Side-chain choices in a nanobody against a PqqA binding protein

The site on this PqqA binding protein from Thiotrichales is largely helical and mixes nonpolar side chains with acids, amides and hydroxyls. A binder has to cover the oily parts while replacing the hydrogen bonds that polar groups lose when water is displaced.

The target sequence is: MSELNLTSVPKLAAGYRFQWEEVQQTHVLLYPEGMVQLNDTAAAVLALCDGQRNVQTLIADLERDYEIEGLQEDVLQFLVQAQAEGWIRYG

The starting nanobody is: QVQLVETGGGLVQPGGSLRLSCTASGFTFSFSPMYWVRQAPGKGLEWLSGINSIGNLIDYARSVKGRFTISRDNAKNTLYLQMNSLQPDDTAVYFCVKGRSIFEDNLGDGYWGQGTQVTVSS

Predicted complex (target, then binder):
């Protein structure tokens, strides 16, 4: 299993689909047994988990999009939890 | 050991405003993201808003966006919820929750206060 660090490249795990749910008016993760509703900030992070940018770039892009600084710890904590839930993988 | 105490609830007329406070102890408040959650009579829990540890990233549920404002004062270990344009369906018990991440609205693993009742009625 790849270990999370700033050079890791996150991507949605197989079987998960990230999409907008029109009835719920929010982004969701779909998987065979159900659905996870996402708040706006979780959706923003997961939208950047494209399998191409590393975590350092993801954090910089998110900070640019929100026009703030200091999100590294917040993002790392979320990515640890998202990996533990099986939503994402690295490399 | 973690304690969260909500105050500021009460009876208010439709269209009115209230400001809720939550005083925290038993942990380093400035290191924790925080949430507001409510439970209306006969309904499940509804996550309303979250704020990260330093207060510069905030998220709101669609149902309250534009009417409610979350804030924190880390020097006073206090979380706030300013509620404007209150409607009868905002009637609920409001809870302060010590969260794990601003990017989650998972209600199962947090530490919760006792709640404060907000009643919006003519």
């Amino acid at each position: 299993m790849s270990e999370l660090n700033l050079t890791s490249v996150p991507k949605l795990a197989a079987g998960y689909r990230f999409q907008w749910e029109e009835v719920q008016q929010t982004h969701v993760l779909l998987y065979p047994e159900g659905m996870v509703q996402l708040n706006d900030t979780a959706a923003a992070v997961l939208a950047l988990c494209d399998g191409q940018r590393n975590v350092q770039t993801l954090i910089a892009d998110l900070e640019r999009d929100y026009e703030i600084e200091g999100l590294q710890e917040d993002v790392l904590q979320f990515l640890v939890q998202a990996q533990a839930e099986g939503w994402i993988r690295y490399g | 050991q973690v304690q969260l105490v909500e105050t500021g609830g009460g009876l208010v007329q439709p269209g009115g405003s209230l400001r809720l406070s939550c005083t925290a102890s038993g942990f380093t408040f400035s290191f924790s993201p925080m949430y507001w959650v409510r439970q209306a009579p006969g309904k499940g829990l509804e996550w309303l808003s979250g704020i990260n540890s330093i207060g510069n990233l905030i998220d709101y549920a669609r149902s309250v966006k534009g009417r409610f404002t979350i804030s924190r004062d880390n020097a006073k270990n206090t979380l706030y919820l300013q509620m404007n344009s209150l409607q009868p369906d905002d009637t609920a018990v409001y809870f302060c929750v010590k969260g794990r991440s601003i990017f989650e609205d998972n209600l199962g693993d947090g530490y919760w206060g006792q709640g404060t009742q907000v009643t919006v009625s003519s």

All structures and binding outcomes here come from computational prediction rather than measurement. Residues are numbered sequentially along each chain, not by an antibody scheme. Every substitution is in the binder, and each mutant is made from and compared with the baseline, the best design so far.

Asp105Asn removes a negative charge from CDR3, the third binding loop. The starting design cannot be placed reliably on the target, so the contacts of Asp105 are unknown. With Asp105Asn, the binder is predicted to hold the target far more firmly, and this mutant becomes the baseline. Asn105 only grazes target Gln37, Leu38 and Asn39, so the benefit may come from shedding a charge near an acidic site.

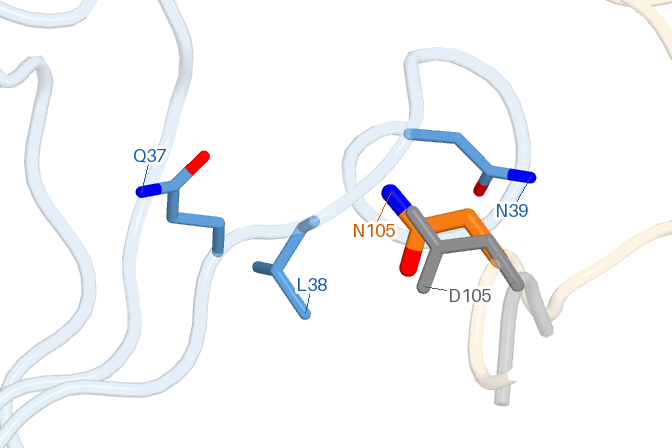
Asp105Asn, with the old side chain in gray, the new one in orange, and target Gln37, Leu38 and Asn39 in blue. These views use one predicted model apiece and draw its polar contacts as dashes; the discussion ignores those that don't recur across predictions.

Leu57Ile alters a CDR2 residue that rests against target Thr41, Tyr66, Ile68 and Leu71. Its predicted binding is judged far worse, and the baseline stands. No dependable bound arrangement emerges. Isoleucine is similarly oily but branches nearer the backbone, which suggests that shape matters here.

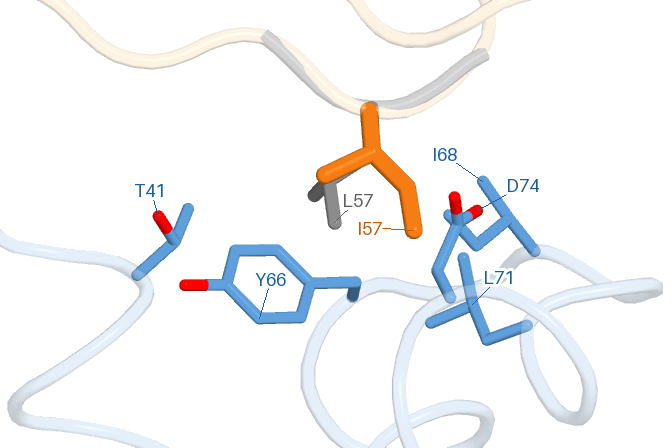
Leu57Ile laid onto the baseline pose, with target Thr41, Tyr66, Ile68 and Leu71.

Asn52Phe replaces a CDR2 amide that hydrogen-bonds to target Asp74. In the model, this mutant performs far worse than the baseline and is dropped. Its placement is uncertain, plausibly because a bulky ring crowds the carboxylate and cannot replace the bond.

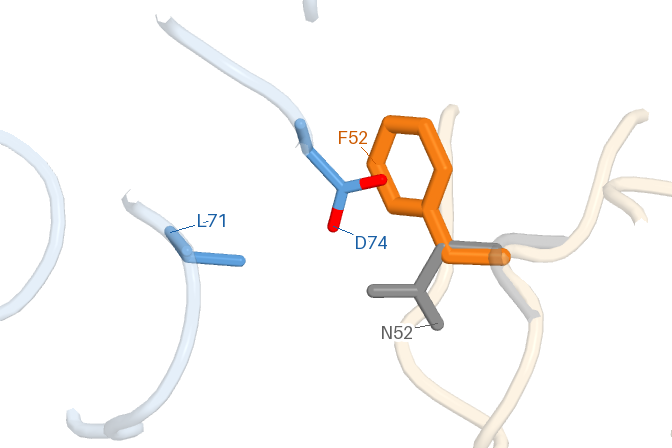
Asn52Phe laid onto the baseline pose, with target Leu71 and Asp74.

Asp59Thr changes a CDR2 residue that hydrogen-bonds to target Asn39 and Thr41 and to the backbone of Asp40 and Thr41, despite sitting near the like charge of Asp40. The substitution reduces predicted binding, so Asp59 stays. Thr59 merely rests on target Thr41. Binder Asn105 gains contacts, but the salt bridge from binder Lys65 to target Asp40 disappears, as do hydrogen bonds from binder Arg62 and Ile102. The carboxylate's bonds apparently outweigh the repulsion.

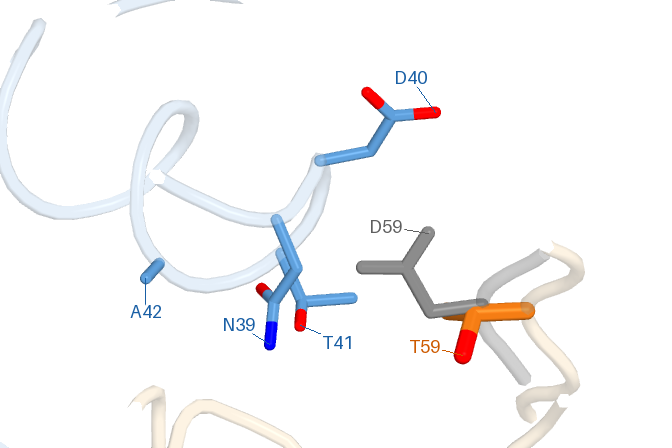
Asp59Thr beside target Asn39, Asp40, Thr41 and Ala42.

Phe103Pro replaces a CDR3 ring nestled among target Thr41, Ala42, Val45, Leu62, Asp74, Val75 and Phe78. Checked in silico, it looks like a large downgrade and is set aside. No reliable complex is found. Proline probably leaves this pocket unfilled and may also distort the loop.

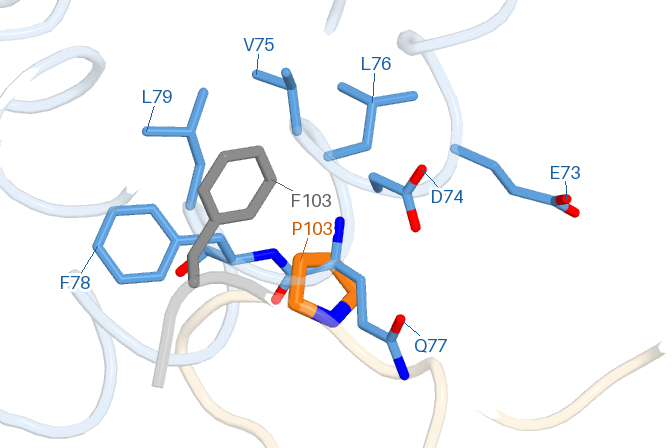
Phe103Pro laid onto the baseline pose, with target residues including Asp74, Val75 and Phe78.

Phe103Leu puts a smaller, aliphatic side chain into the same pocket. With it, the binder is expected to hold the target less firmly, and Phe103 is retained. Leucine reaches target Thr41, Ala42 and Phe78 but misses Val45, Leu62, Asp74 and Val75. Binder Asn52 and Ser101 gain packing, while binder Asp59 and Ile102 lose some hydrogen bonding. Incomplete filling is the likely cost.

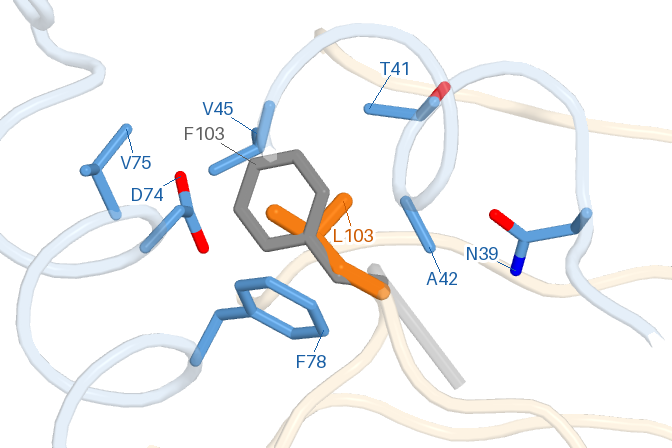
Phe103Leu among target Thr41, Ala42, Val45, Val75 and Phe78.

Asn105Ser shortens the residue that brushes target Gln37, Leu38 and Asn39. Its computed binding is judged worse, so Asn105 remains. Serine bonds to the backbone of target Gln37, but hydrogen bonds from binder Asp59 to target Asn39 and from the binder's Ile102 backbone to target Thr41 are lost. A local gain seems to unsettle its neighbors.

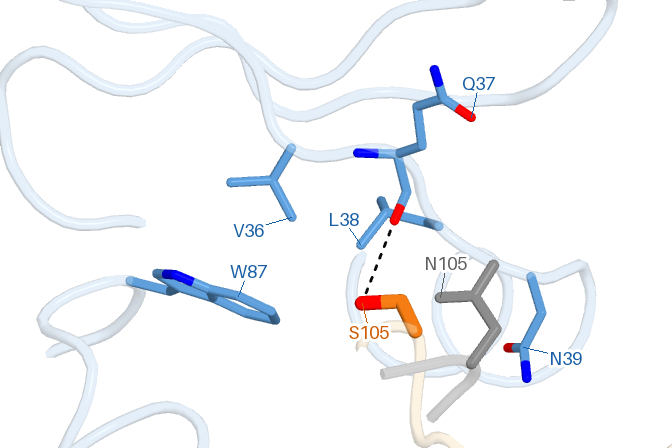
Asn105Ser near target Gln37, Leu38, Asn39 and Trp87.

Leu57Thr brings a hydroxyl to where leucine meets target Thr41, Tyr66, Ile68 and Leu71. This mutant is predicted to perform far worse than the baseline and is discarded. It has no trustworthy placement; threonine is probably too short and polar for this patch, and it branches like isoleucine.

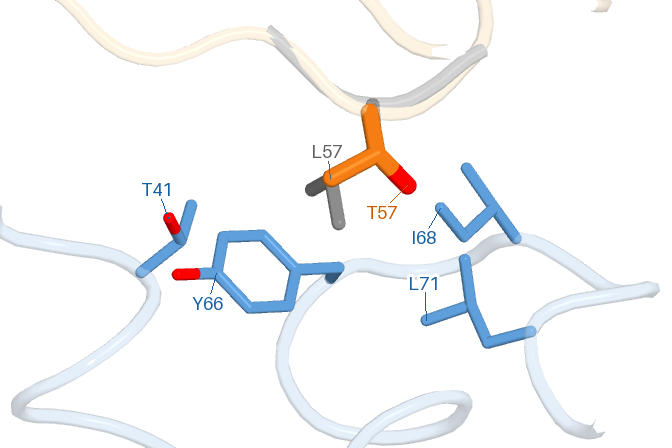
Leu57Thr laid onto the baseline pose, with target Thr41, Tyr66, Ile68 and Leu71.

Phe103Arg exchanges the ring beside target Val45, Asp74 and Phe78 for a flexible cation. It sharply reduces modelled binding and is not kept. The binder finds no settled position. Burying a charge among nonpolar residues likely costs more than pairing with target Asp74 could repay.

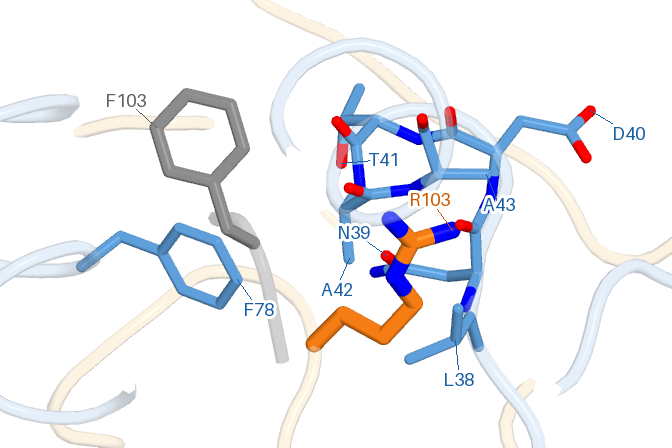
Phe103Arg laid onto the baseline pose, with target residues including Thr41, Ala42 and Phe78.

Ile58His changes a CDR2 residue in only glancing contact with target Thr41. In silico it looks like an upgrade, and it joins Asn105 in the baseline. Histidine touches Thr41 just as lightly, so the contacts do not explain the gain.

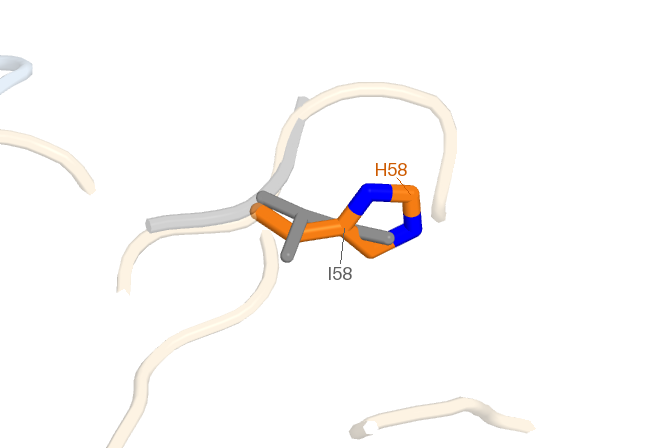
Ile58His, with no target residue close enough to be drawn.

Leu57Phe enlarges the side chain lying on target Thr41, Tyr66, Ile68 and Leu71. With it, the binder is predicted to hold the target far less firmly, and Leu57 stays. New contacts cannot be assigned with confidence, but the ring may be too large or flat for the space.

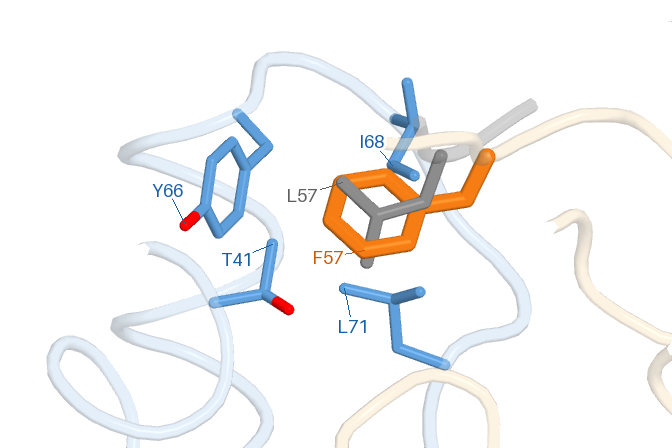
Leu57Phe with target Thr41, Tyr66, Ile68 and Leu71.

Leu57Asn offers that same patch an amide of roughly leucine's outline. Its predicted binding is judged far worse, leaving the baseline unchanged. No convincing complex results, which suggests that the position needs nonpolar character as well as shape.

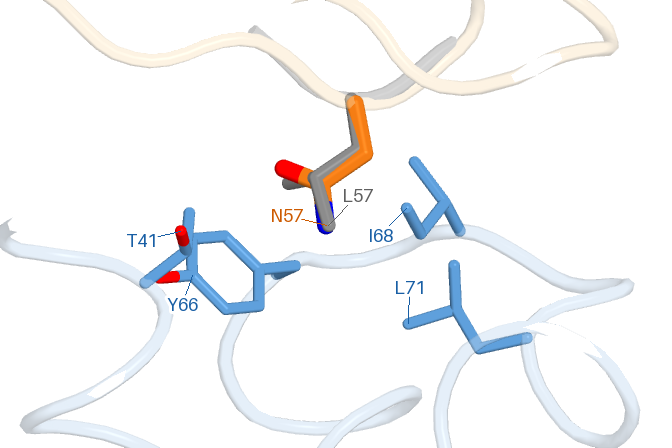
Leu57Asn laid onto the baseline pose, with target Thr41, Tyr66, Ile68 and Leu71.

Asp59Ser trades the carboxylate bonded to target Asn39, Asp40 and Thr41 for a small hydroxyl. In the model it performs far worse than the baseline and is dropped. Its position on the target is unresolved. Like threonine, serine presumably cannot sustain the hydrogen-bond network, and it offers less packing.

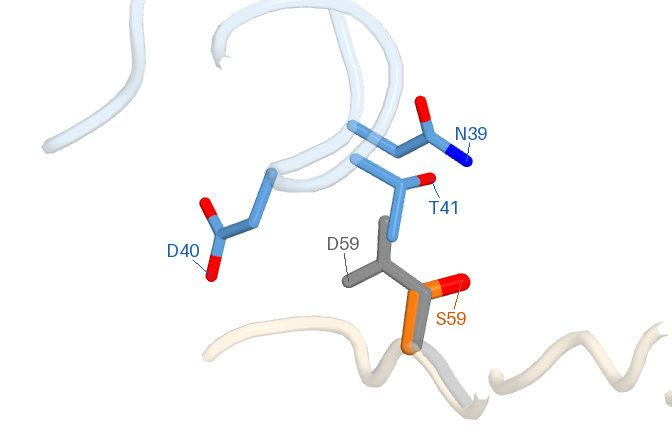
Asp59Ser laid onto the baseline pose, with target Asn39, Asp40 and Thr41.

Asn56Leu replaces a CDR2 residue that leans on target Ile68 and hydrogen-bonds to the backbone of target Glu69. The substitution greatly reduces predicted binding, so Asn56 is kept. The model gives no reliable arrangement, perhaps because leucine's side chain cannot form hydrogen bonds.

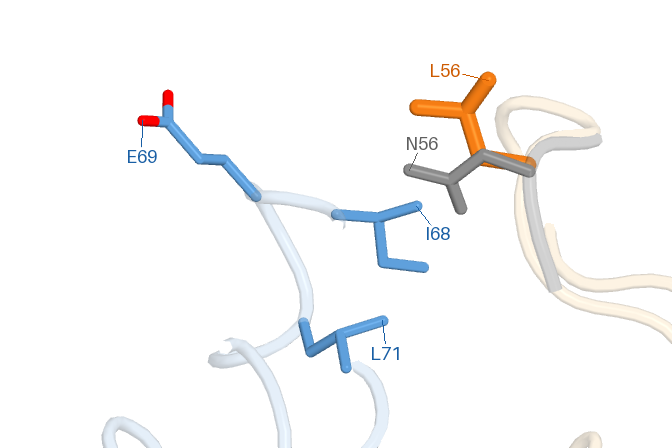
Asn56Leu with target Ile68, Glu69 and Leu71.

Phe103Tyr adds a hydroxyl to the ring that contacts target Val45, Leu62 and Val75, among others. Checked computationally, it looks like a severe downgrade and is set aside. No clear binding mode appears. The pocket probably lacks either room or a partner for the hydroxyl.

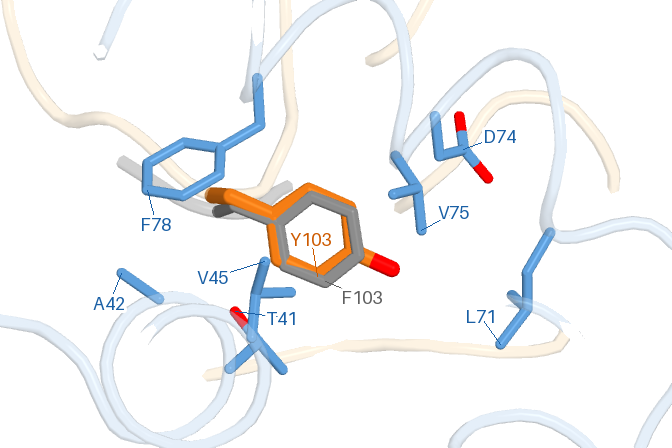
Phe103Tyr with target residues including Ala42, Val45, Val75 and Phe78.

Glu104Thr removes a CDR3 acid whose backbone hydrogen-bonds to target Asn39. With it, the binder is predicted to hold the target more firmly, and the substitution is carried forward. Thr104 only skims Asn39, and a salt bridge from binder Arg62 to target Asp40 is lost. These contacts do not account for the gain, though less negative charge near an acidic surface may help.

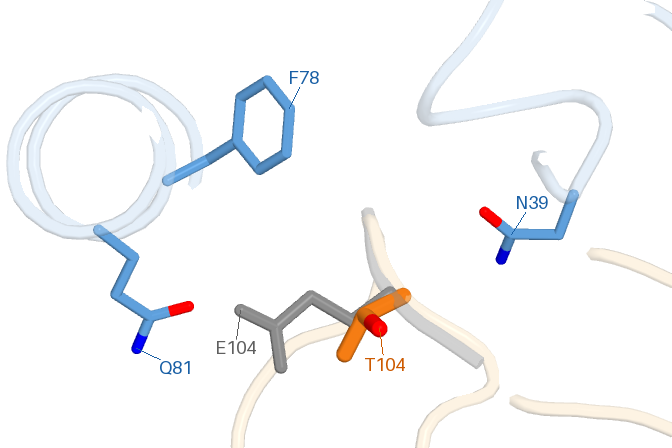
Glu104Thr near target Asn39, Phe78 and Gln81.

The best design of the series combines Asp105Asn, Ile58His and Glu104Thr. Its predicted binding ranks far above that of the start, and its interface is modelled with moderate confidence.

Its sequence is: QVQLVETGGGLVQPGGSLRLSCTASGFTFSFSPMYWVRQAPGKGLEWLSGINSIGNLHDYARSVKGRFTISRDNAKNTLYLQMNSLQPDDTAVYFCVKGRSIFTNNLGDGYWGQGTQVTVSS

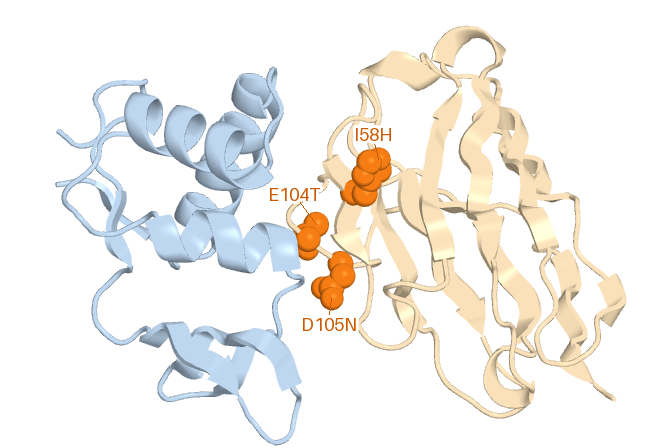
The final complex, with the target in pale blue, the binder in pale orange, and binder His58, Thr104 and Asn105 as orange spheres.

The predictions favor a binder with two closely fitted nonpolar anchors: Phe103 in the pocket lined by target Ala42, Val45, Leu62, Val75 and Phe78, and Leu57 against target Tyr66, Ile68 and Leu71. Around them, they favor specific hydrogen-bonding partners: Asp59 for target Asn39 through Thr41, Asn52 for target Asp74, and Asn56 for the target's Glu69 backbone. The binder's Ile102 backbone and framework residues Trp47, Arg62 and Lys65 add contacts, although no substitution tests them.

At the rim, the predictions prefer Asn105 and Thr104 to acids, and His58 to isoleucine. They argue against reshaping the anchors or making them polar, against replacing the CDR2 amides with nonpolar groups, and against removing acids indiscriminately, since the well-bonded Asp59 is preferred even beside target Asp40.